# Side-chain substitutions in an antibody Fv against a Rhizobium DUF1476 protein

The target was a DUF1476 domain-containing protein from Rhizobium.

Target sequence: MADLGDRKKAMEDQYFQDAERSIKLKSRMDRLLAQWIAGLIGRDDVAGYGAEITDARFKGGGDAGVLSKAISDLQAAGQNVSEQDVSAKMSEFLVEAAGQP

Starting Fv, numbered sequentially along each chain: VH: EVQLLESGGGVVQPGGSLRLSCAASGFTFGDYAMNWVRQAPGRGLEWVSAIIGALDLIYYADSVKGRFTISRDNSKNTLYLQMNSLRAEDTAVYYCAKVDLRLRDGRIYRGEVYWGQGTLVTVSS VL: DIVMTQSPLSLPVTPGEPASISCRSSQSLLRSDGRNVLDWYLQKPGQSPQLLIYLASNRASGVPDRFSGSGSGTDFTLKISRVEAEDVGVYYCMQTYGRPHTFGQGTRLEIK

Folding the sequences together gives this model.
């Protein structure tokens, strides 16, 4: 068993490690989502679209910002994809992203 | 340009509740960490809670866990602190603070920090 | 908790002379990327805190170049090359390396 000092240090270190793991996971999810949406809206520049999705995350405050942009872009392209469908895809991609090393 | 204005402070008895608000202007919520920091009268600064909105991450100081809840409403550009089961030691000026974050190769890169004016919470019988 | 210890706690200075404030942490604040997660704040009388230095040595926007930060690991220093009357207030170091985020006790800078 690690001594009290070691456990205390590990808890105190978690702030940055948790945040860095989370941004890695969310970046993977955003890339998968962007690939899916780019295909539906006919966007050739998939990497550029991915950057727009990531930007929406940071400007719109997390998953809610990404969802809002995704729905707006799909609607602008005339796609008949519901908010529930997009949310389900985001959940699917989050699980997929979590399985990656 | 960045402006943060706290409100909702007041006098409350032990065991009572208050909700603090931090109205933000000059920026939109997103790519930053929002914090609550408090300062008891005549004392130093104490961190209370943080939210990293882009990552949907929330943190609390042990002294407030289970009693305080941080949240935000992006449509109103407002940060909240719901304070329940208040104690005399919670008496303080409460500040909200915005910490700029920037990503670099999947790492958190800290930028500058901006503070509000504070709102006074007094817990007394 | 990471304990932050400042010295001195009271610092009377003559205007125009240098000042130096020490901050020691109970454990290293050095991240694996080589950055020290240590900030310096000034709280002027009747005001909210304002950022002076972040990540040990970076001056915040609008902060005069007479303020500088240095140090690494557990030992950090804030220096003011020539103290001016507007520098009066309480100086705090703060770490955001670990949870909870913690501040030093404060150093009260006063004009003699």

Every structure and effect on binding described here came from computation, not experiment.

## 1. VH Asp31Ile

With VH Asp31Ile in CDR-H1, the binder was predicted to outbind the starting design, and it became the parent. The aspartate had rested against target Phe58, whereas isoleucine made no lasting contact. VH Phe29 gained packing against target Asp55 and Lys59, while VH Leu103 left target Phe58, so the benefit may have been indirect.

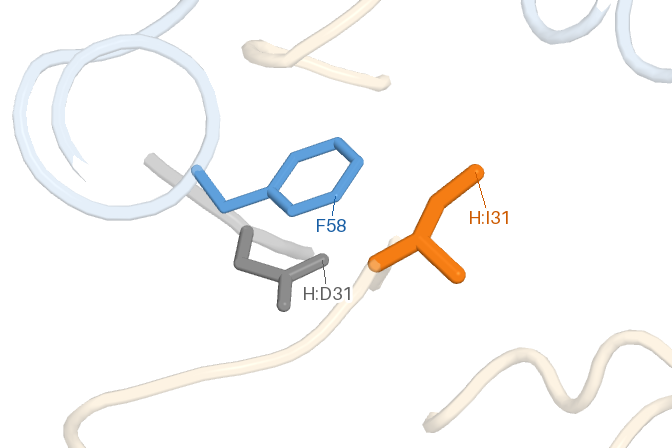
VH Asp31Ile beside target Phe58, with the old side chain gray, the new one orange and the target blue. Each close-up shows one of several predicted models, with close polar atoms joined by dashes; some don't hold up in repeat predictions, and the text doesn't count them.

## 2. VH Asp56Glu

The CDR-H2 variant VH Asp56Glu was modelled as a worse binder than the parent and was dropped. Glutamate kept the salt bridge to target Lys26 but lost aspartate's hydrogen bond to the target Asp63 backbone. A backbone hydrogen bond between VH Gly53 and target Gly62 also vanished, suggesting that the longer side chain fitted this target loop poorly.

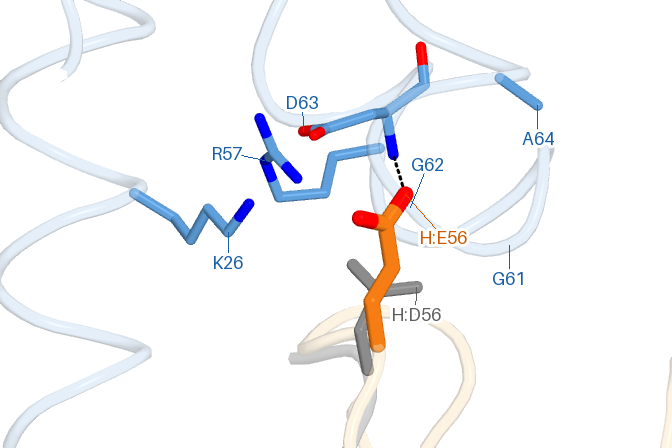
VH Asp56Glu with target Lys26, Arg57, Gly62 and Asp63.

## 3. VH Phe29Tyr and Gly53Gln

Given VH Phe29Tyr in CDR-H1 and VH Gly53Gln in CDR-H2, the variant was expected to surpass the parent, and both were carried forward. Tyrosine, with its extra hydroxyl, kept phenylalanine's packing, hydrogen-bonded to target Asp55 and reached target Phe58. Glutamine traded glycine's backbone bond with target Gly62 for packing against target Gly61. VH Tyr59 also gained a hydrogen bond to target Asp18. Neither substitution could be credited alone.

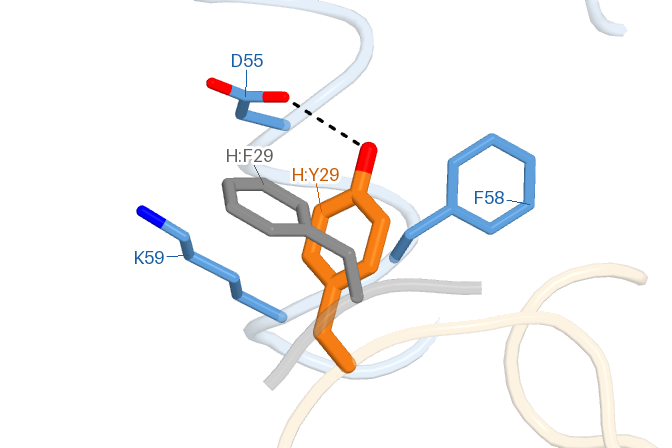
VH Phe29Tyr with target Asp55, Phe58 and Lys59.

## 4. VH Ile108Leu

The binding prediction for VH Ile108Leu in CDR-H3 was essentially no change, so the parent stayed. Both isomers lay against target Phe16, Ala19, Glu20 and Ile23 and made a backbone hydrogen bond with that glutamate. This helical surface seemed indifferent to where the side chain branched.

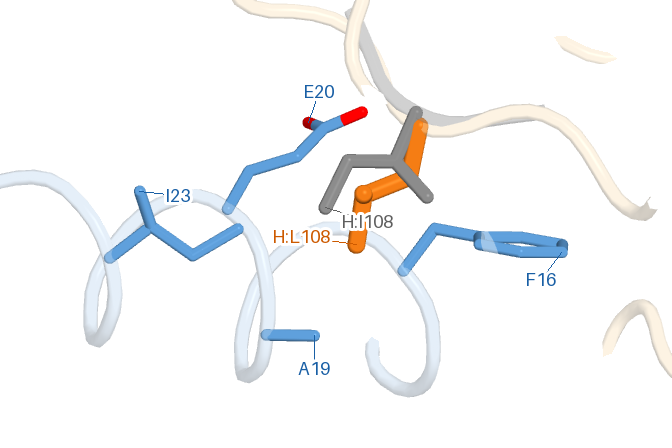
VH Ile108Leu with target Phe16, Ala19, Glu20 and Ile23.

## 5. VL His101Ser

Following VL His101Ser in CDR-L3, the complex showed about the same computed binding, and histidine was retained. The smaller serine lost the ring's contact with target Tyr15, and VH Leu57 lost touch with target Asp18. Neither contact appeared essential.

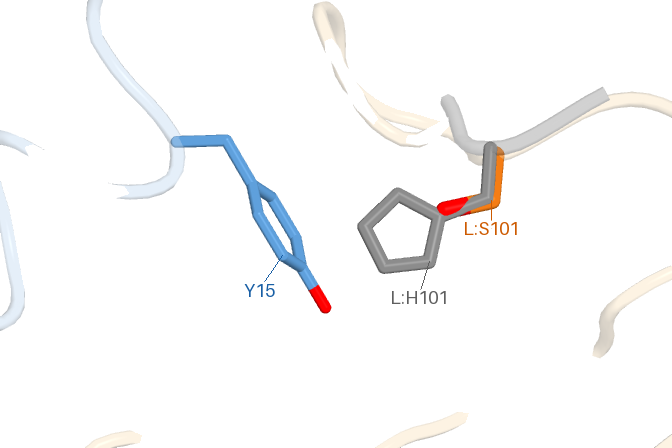
VL His101Ser with target Tyr15.

## 6. VL Arg99Phe

Applied to CDR-L3, VL Arg99Phe was predicted to be neutral and was not adopted. Arginine had touched and hydrogen-bonded to target Gln14, while phenylalanine leaned on target Tyr15 instead. VL Gln27 gained a hydrogen bond to target Glu12 and VL Tyr97 met target Asp13, so gains plausibly balanced losses.

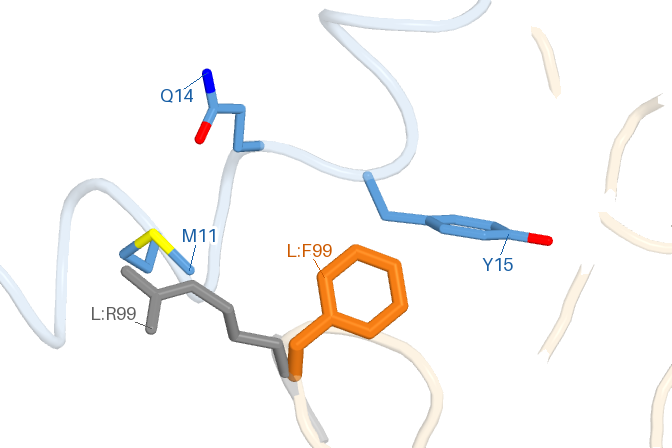
VL Arg99Phe with target Met11, Gln14 and Tyr15.

## 7. VL Pro100Phe

With VL Pro100Phe included in CDR-L3, the binder was expected to outbind the parent, which it replaced. Neither proline nor phenylalanine touched the target consistently. However, VH Ile52 now packed against target Tyr15, and target Asp13 gained packing from VL Arg31 and a hydrogen bond from VL Tyr97 to its backbone. Replacing the rigid proline may have let other residues settle differently.

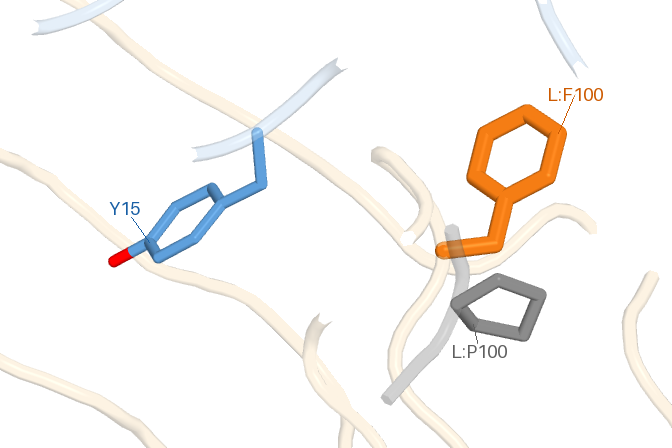
VL Pro100Phe with target Tyr15.

## 8. VH Ile108Tyr

The VH Ile108Tyr variant was modelled as about as good a binder as the parent, which stayed. Tyrosine kept the contacts with target Glu20 but exchanged target Phe16 and Ala19 for Ile23. VH Leu57 shifted from target Ala19 to Ser22, and VL Tyr97 lost some contacts. The site apparently accommodated a ring without profiting from it.

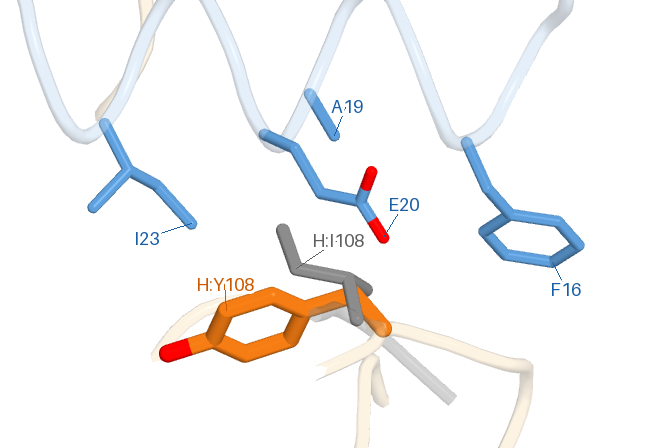
VH Ile108Tyr with target Phe16, Ala19, Glu20 and Ile23.

## 9. VH Leu57Ile

Given VH Leu57Ile in CDR-H2, the variant was expected to fall short of the parent and was discarded. Leucine had covered target Asp18 and Ala19, whereas isoleucine met target Ser22. Although VH Arg110 reached target Phe16, VH Gln53, Leu55 and Asp56 all lost interactions, including the salt bridge to target Lys26. Branching nearer the backbone probably disturbed the loop.

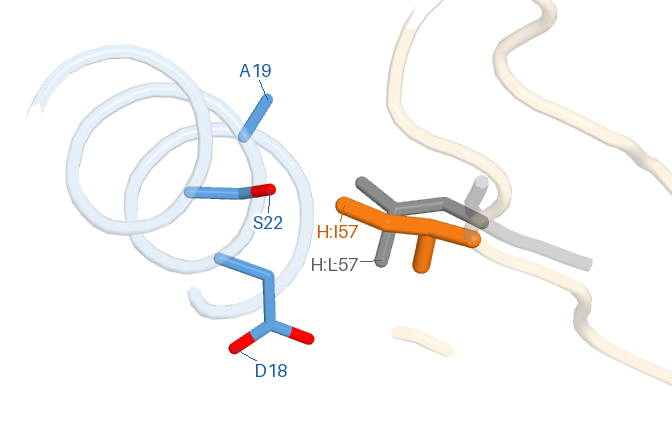
VH Leu57Ile with target Asp18, Ala19 and Ser22.

## 10. VH Tyr59Thr

The binding prediction for VH Tyr59Thr in CDR-H2 was a large loss, so tyrosine stayed. It had packed against target Tyr15 and Asp18 and hydrogen-bonded to the latter. Threonine also carries a hydroxyl but was presumably too short to reach either. VH Ile52 and Leu57 lost their packing on the same patch.

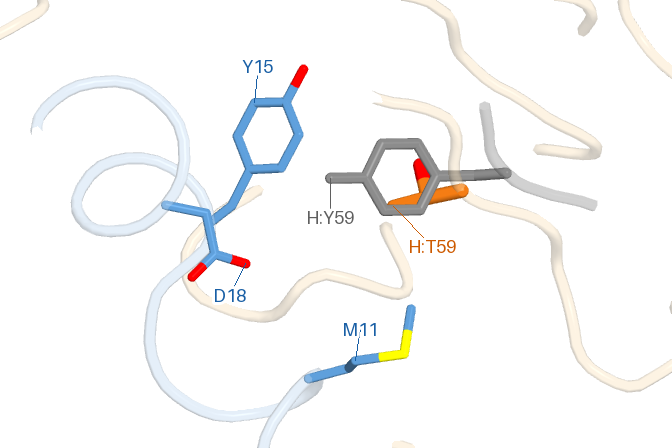
VH Tyr59Thr with target Met11, Tyr15 and Asp18.

## 11. VH Ile108Met

Following VH Ile108Met, computed binding was essentially unchanged, and the parent was kept. Flexible methionine preserved isoleucine's contacts and added target Ile23, while VL Tyr97 lost its bond to the target Asp13 backbone. Like leucine and tyrosine, it seemed an adequate cover for this largely nonpolar patch.

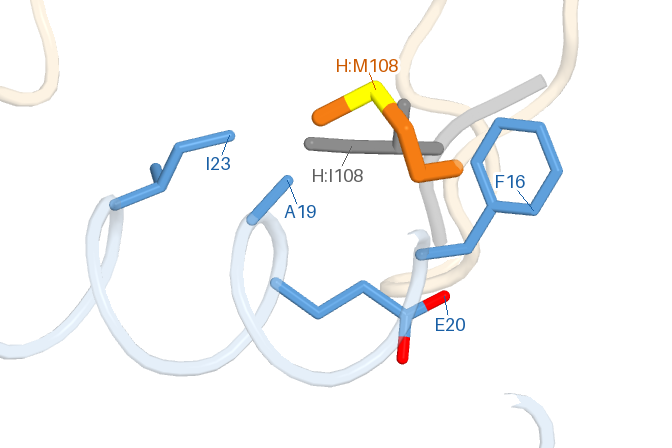
VH Ile108Met with target Phe16, Ala19, Glu20 and Ile23.

## 12. VL Arg31Val

Applied to CDR-L1, VL Arg31Val was predicted to be neutral and was set aside. Valine still touched target Asp13 but gave up arginine's salt bridges to target Asp13 and Glu20 and its packing against target Phe16. VL Arg35 formed a new bridge to target Glu20, which may have compensated.

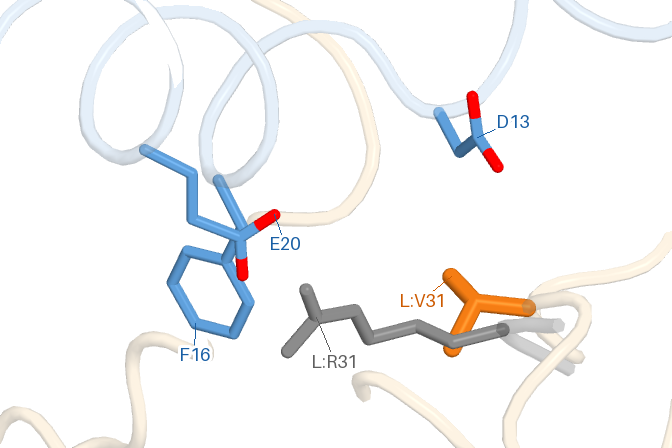
VL Arg31Val with target Asp13, Phe16 and Glu20.

## 13. VH Gly106Tyr

With VH Gly106Tyr in CDR-H3, the binder was expected to track the parent closely, so glycine remained. Both residues merely grazed target Glu20, and the added ring apparently found no useful surface.

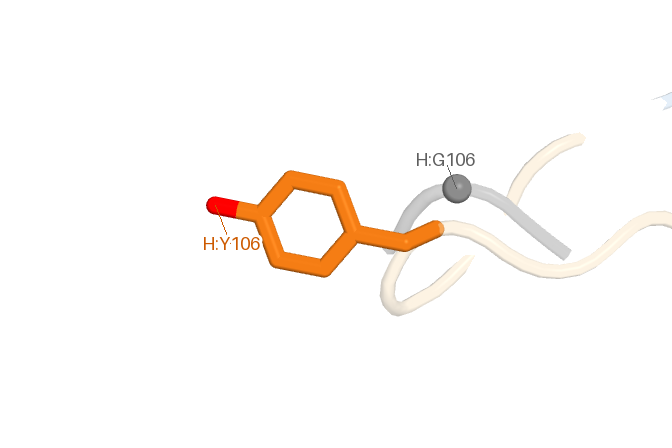
VH Gly106Tyr, with no target residue near enough to be drawn.

## 14. VH Arg104Asp and VL Tyr97Leu

The variant combining VH Arg104Asp in CDR-H3 with VL Tyr97Leu in CDR-L3 was modelled as roughly the parent's equal and was not kept. VH position 104 had no stable target contact with either charge. Leucine retained packing against target Glu12 and Asp13 and a backbone bond with target Tyr15, but lost hydrogen bonds to target Asp13 and Gln14. The individual effects could not be separated.

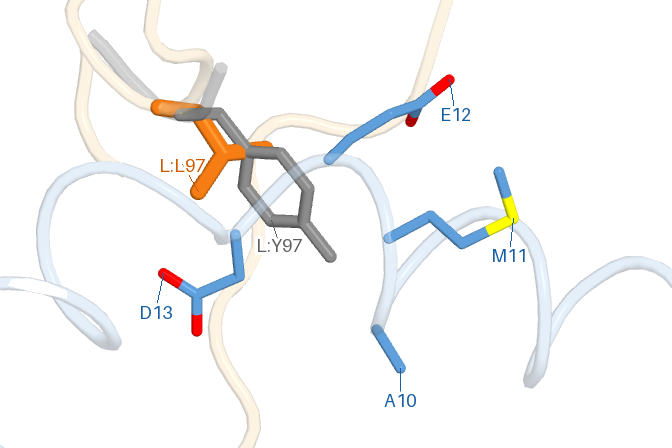
VL Tyr97Leu with target Ala10, Met11, Glu12 and Asp13.

## 15. VH Tyr59Met

Given VH Tyr59Met, the variant was expected to fall far short of the parent and was rejected. Methionine still reached target Tyr15 but neither touched nor hydrogen-bonded to target Asp18, and VH Ile52 and VL Tyr97 also lost contacts. Together with threonine's result, this suggested a need for tyrosine's ring, its far-reaching hydroxyl, or both.

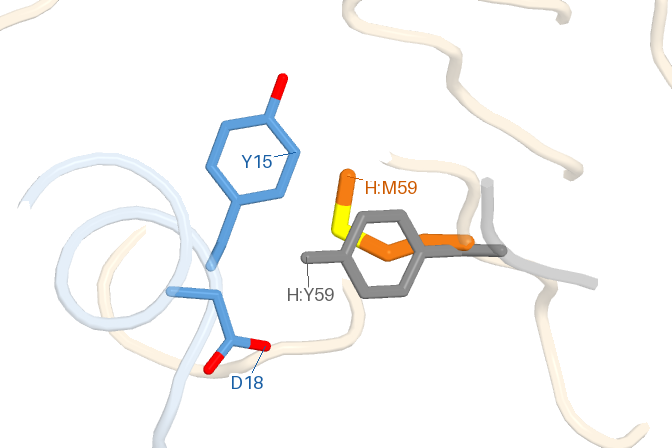
VH Tyr59Met with target Tyr15 and Asp18.

## What the predictions favored

The best design combined VH Phe29Tyr, Asp31Ile and Gly53Gln with VL Pro100Phe. It was predicted to bind far better than the starting design, with a confidently modelled interface.

Final sequence: VH: EVQLLESGGGVVQPGGSLRLSCAASGFTYGIYAMNWVRQAPGRGLEWVSAIIQALDLIYYADSVKGRFTISRDNSKNTLYLQMNSLRAEDTAVYYCAKVDLRLRDGRIYRGEVYWGQGTLVTVSS VL: DIVMTQSPLSLPVTPGEPASISCRSSQSLLRSDGRNVLDWYLQKPGQSPQLLIYLASNRASGVPDRFSGSGSGTDFTLKISRVEAEDVGVYYCMQTYGRFHTFGQGTRLEIK

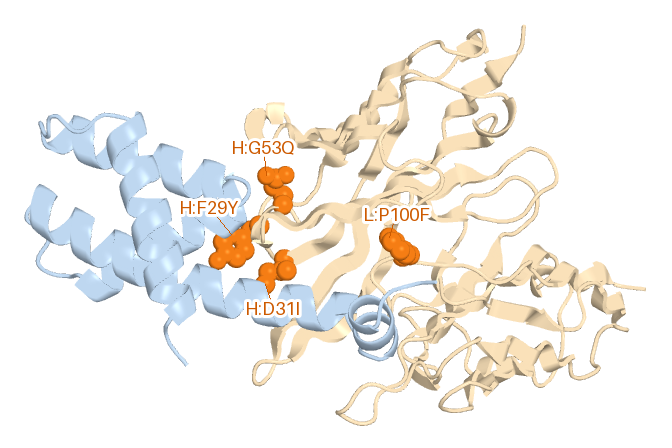
The final complex, with the target pale blue, the binder pale orange and substituted side chains as orange spheres.

The predictions favored keeping CDR-H2's close fit: VH Tyr59 as an aromatic hydrogen-bond donor at target Tyr15 and Asp18, VH Leu57 against the same helix, and the short, acidic VH Asp56 at target Lys26. They also favored VH Tyr29 and Gln53 as a pair beside target Asp55 to Gly61, hydrophobic VH Ile31, which touched target Phe58 in the final model, and VL Phe100, probably acting indirectly.

VH position 108 accepted several large hydrophobic side chains, and the changes tried at VH 106 and VL 31, 99 and 101 made little predicted difference. The substitutions to avoid lay in CDR-H2: lengthening VH Asp56, moving the branch of VH Leu57, and above all replacing VH Tyr59 with a nonaromatic residue such as threonine or methionine.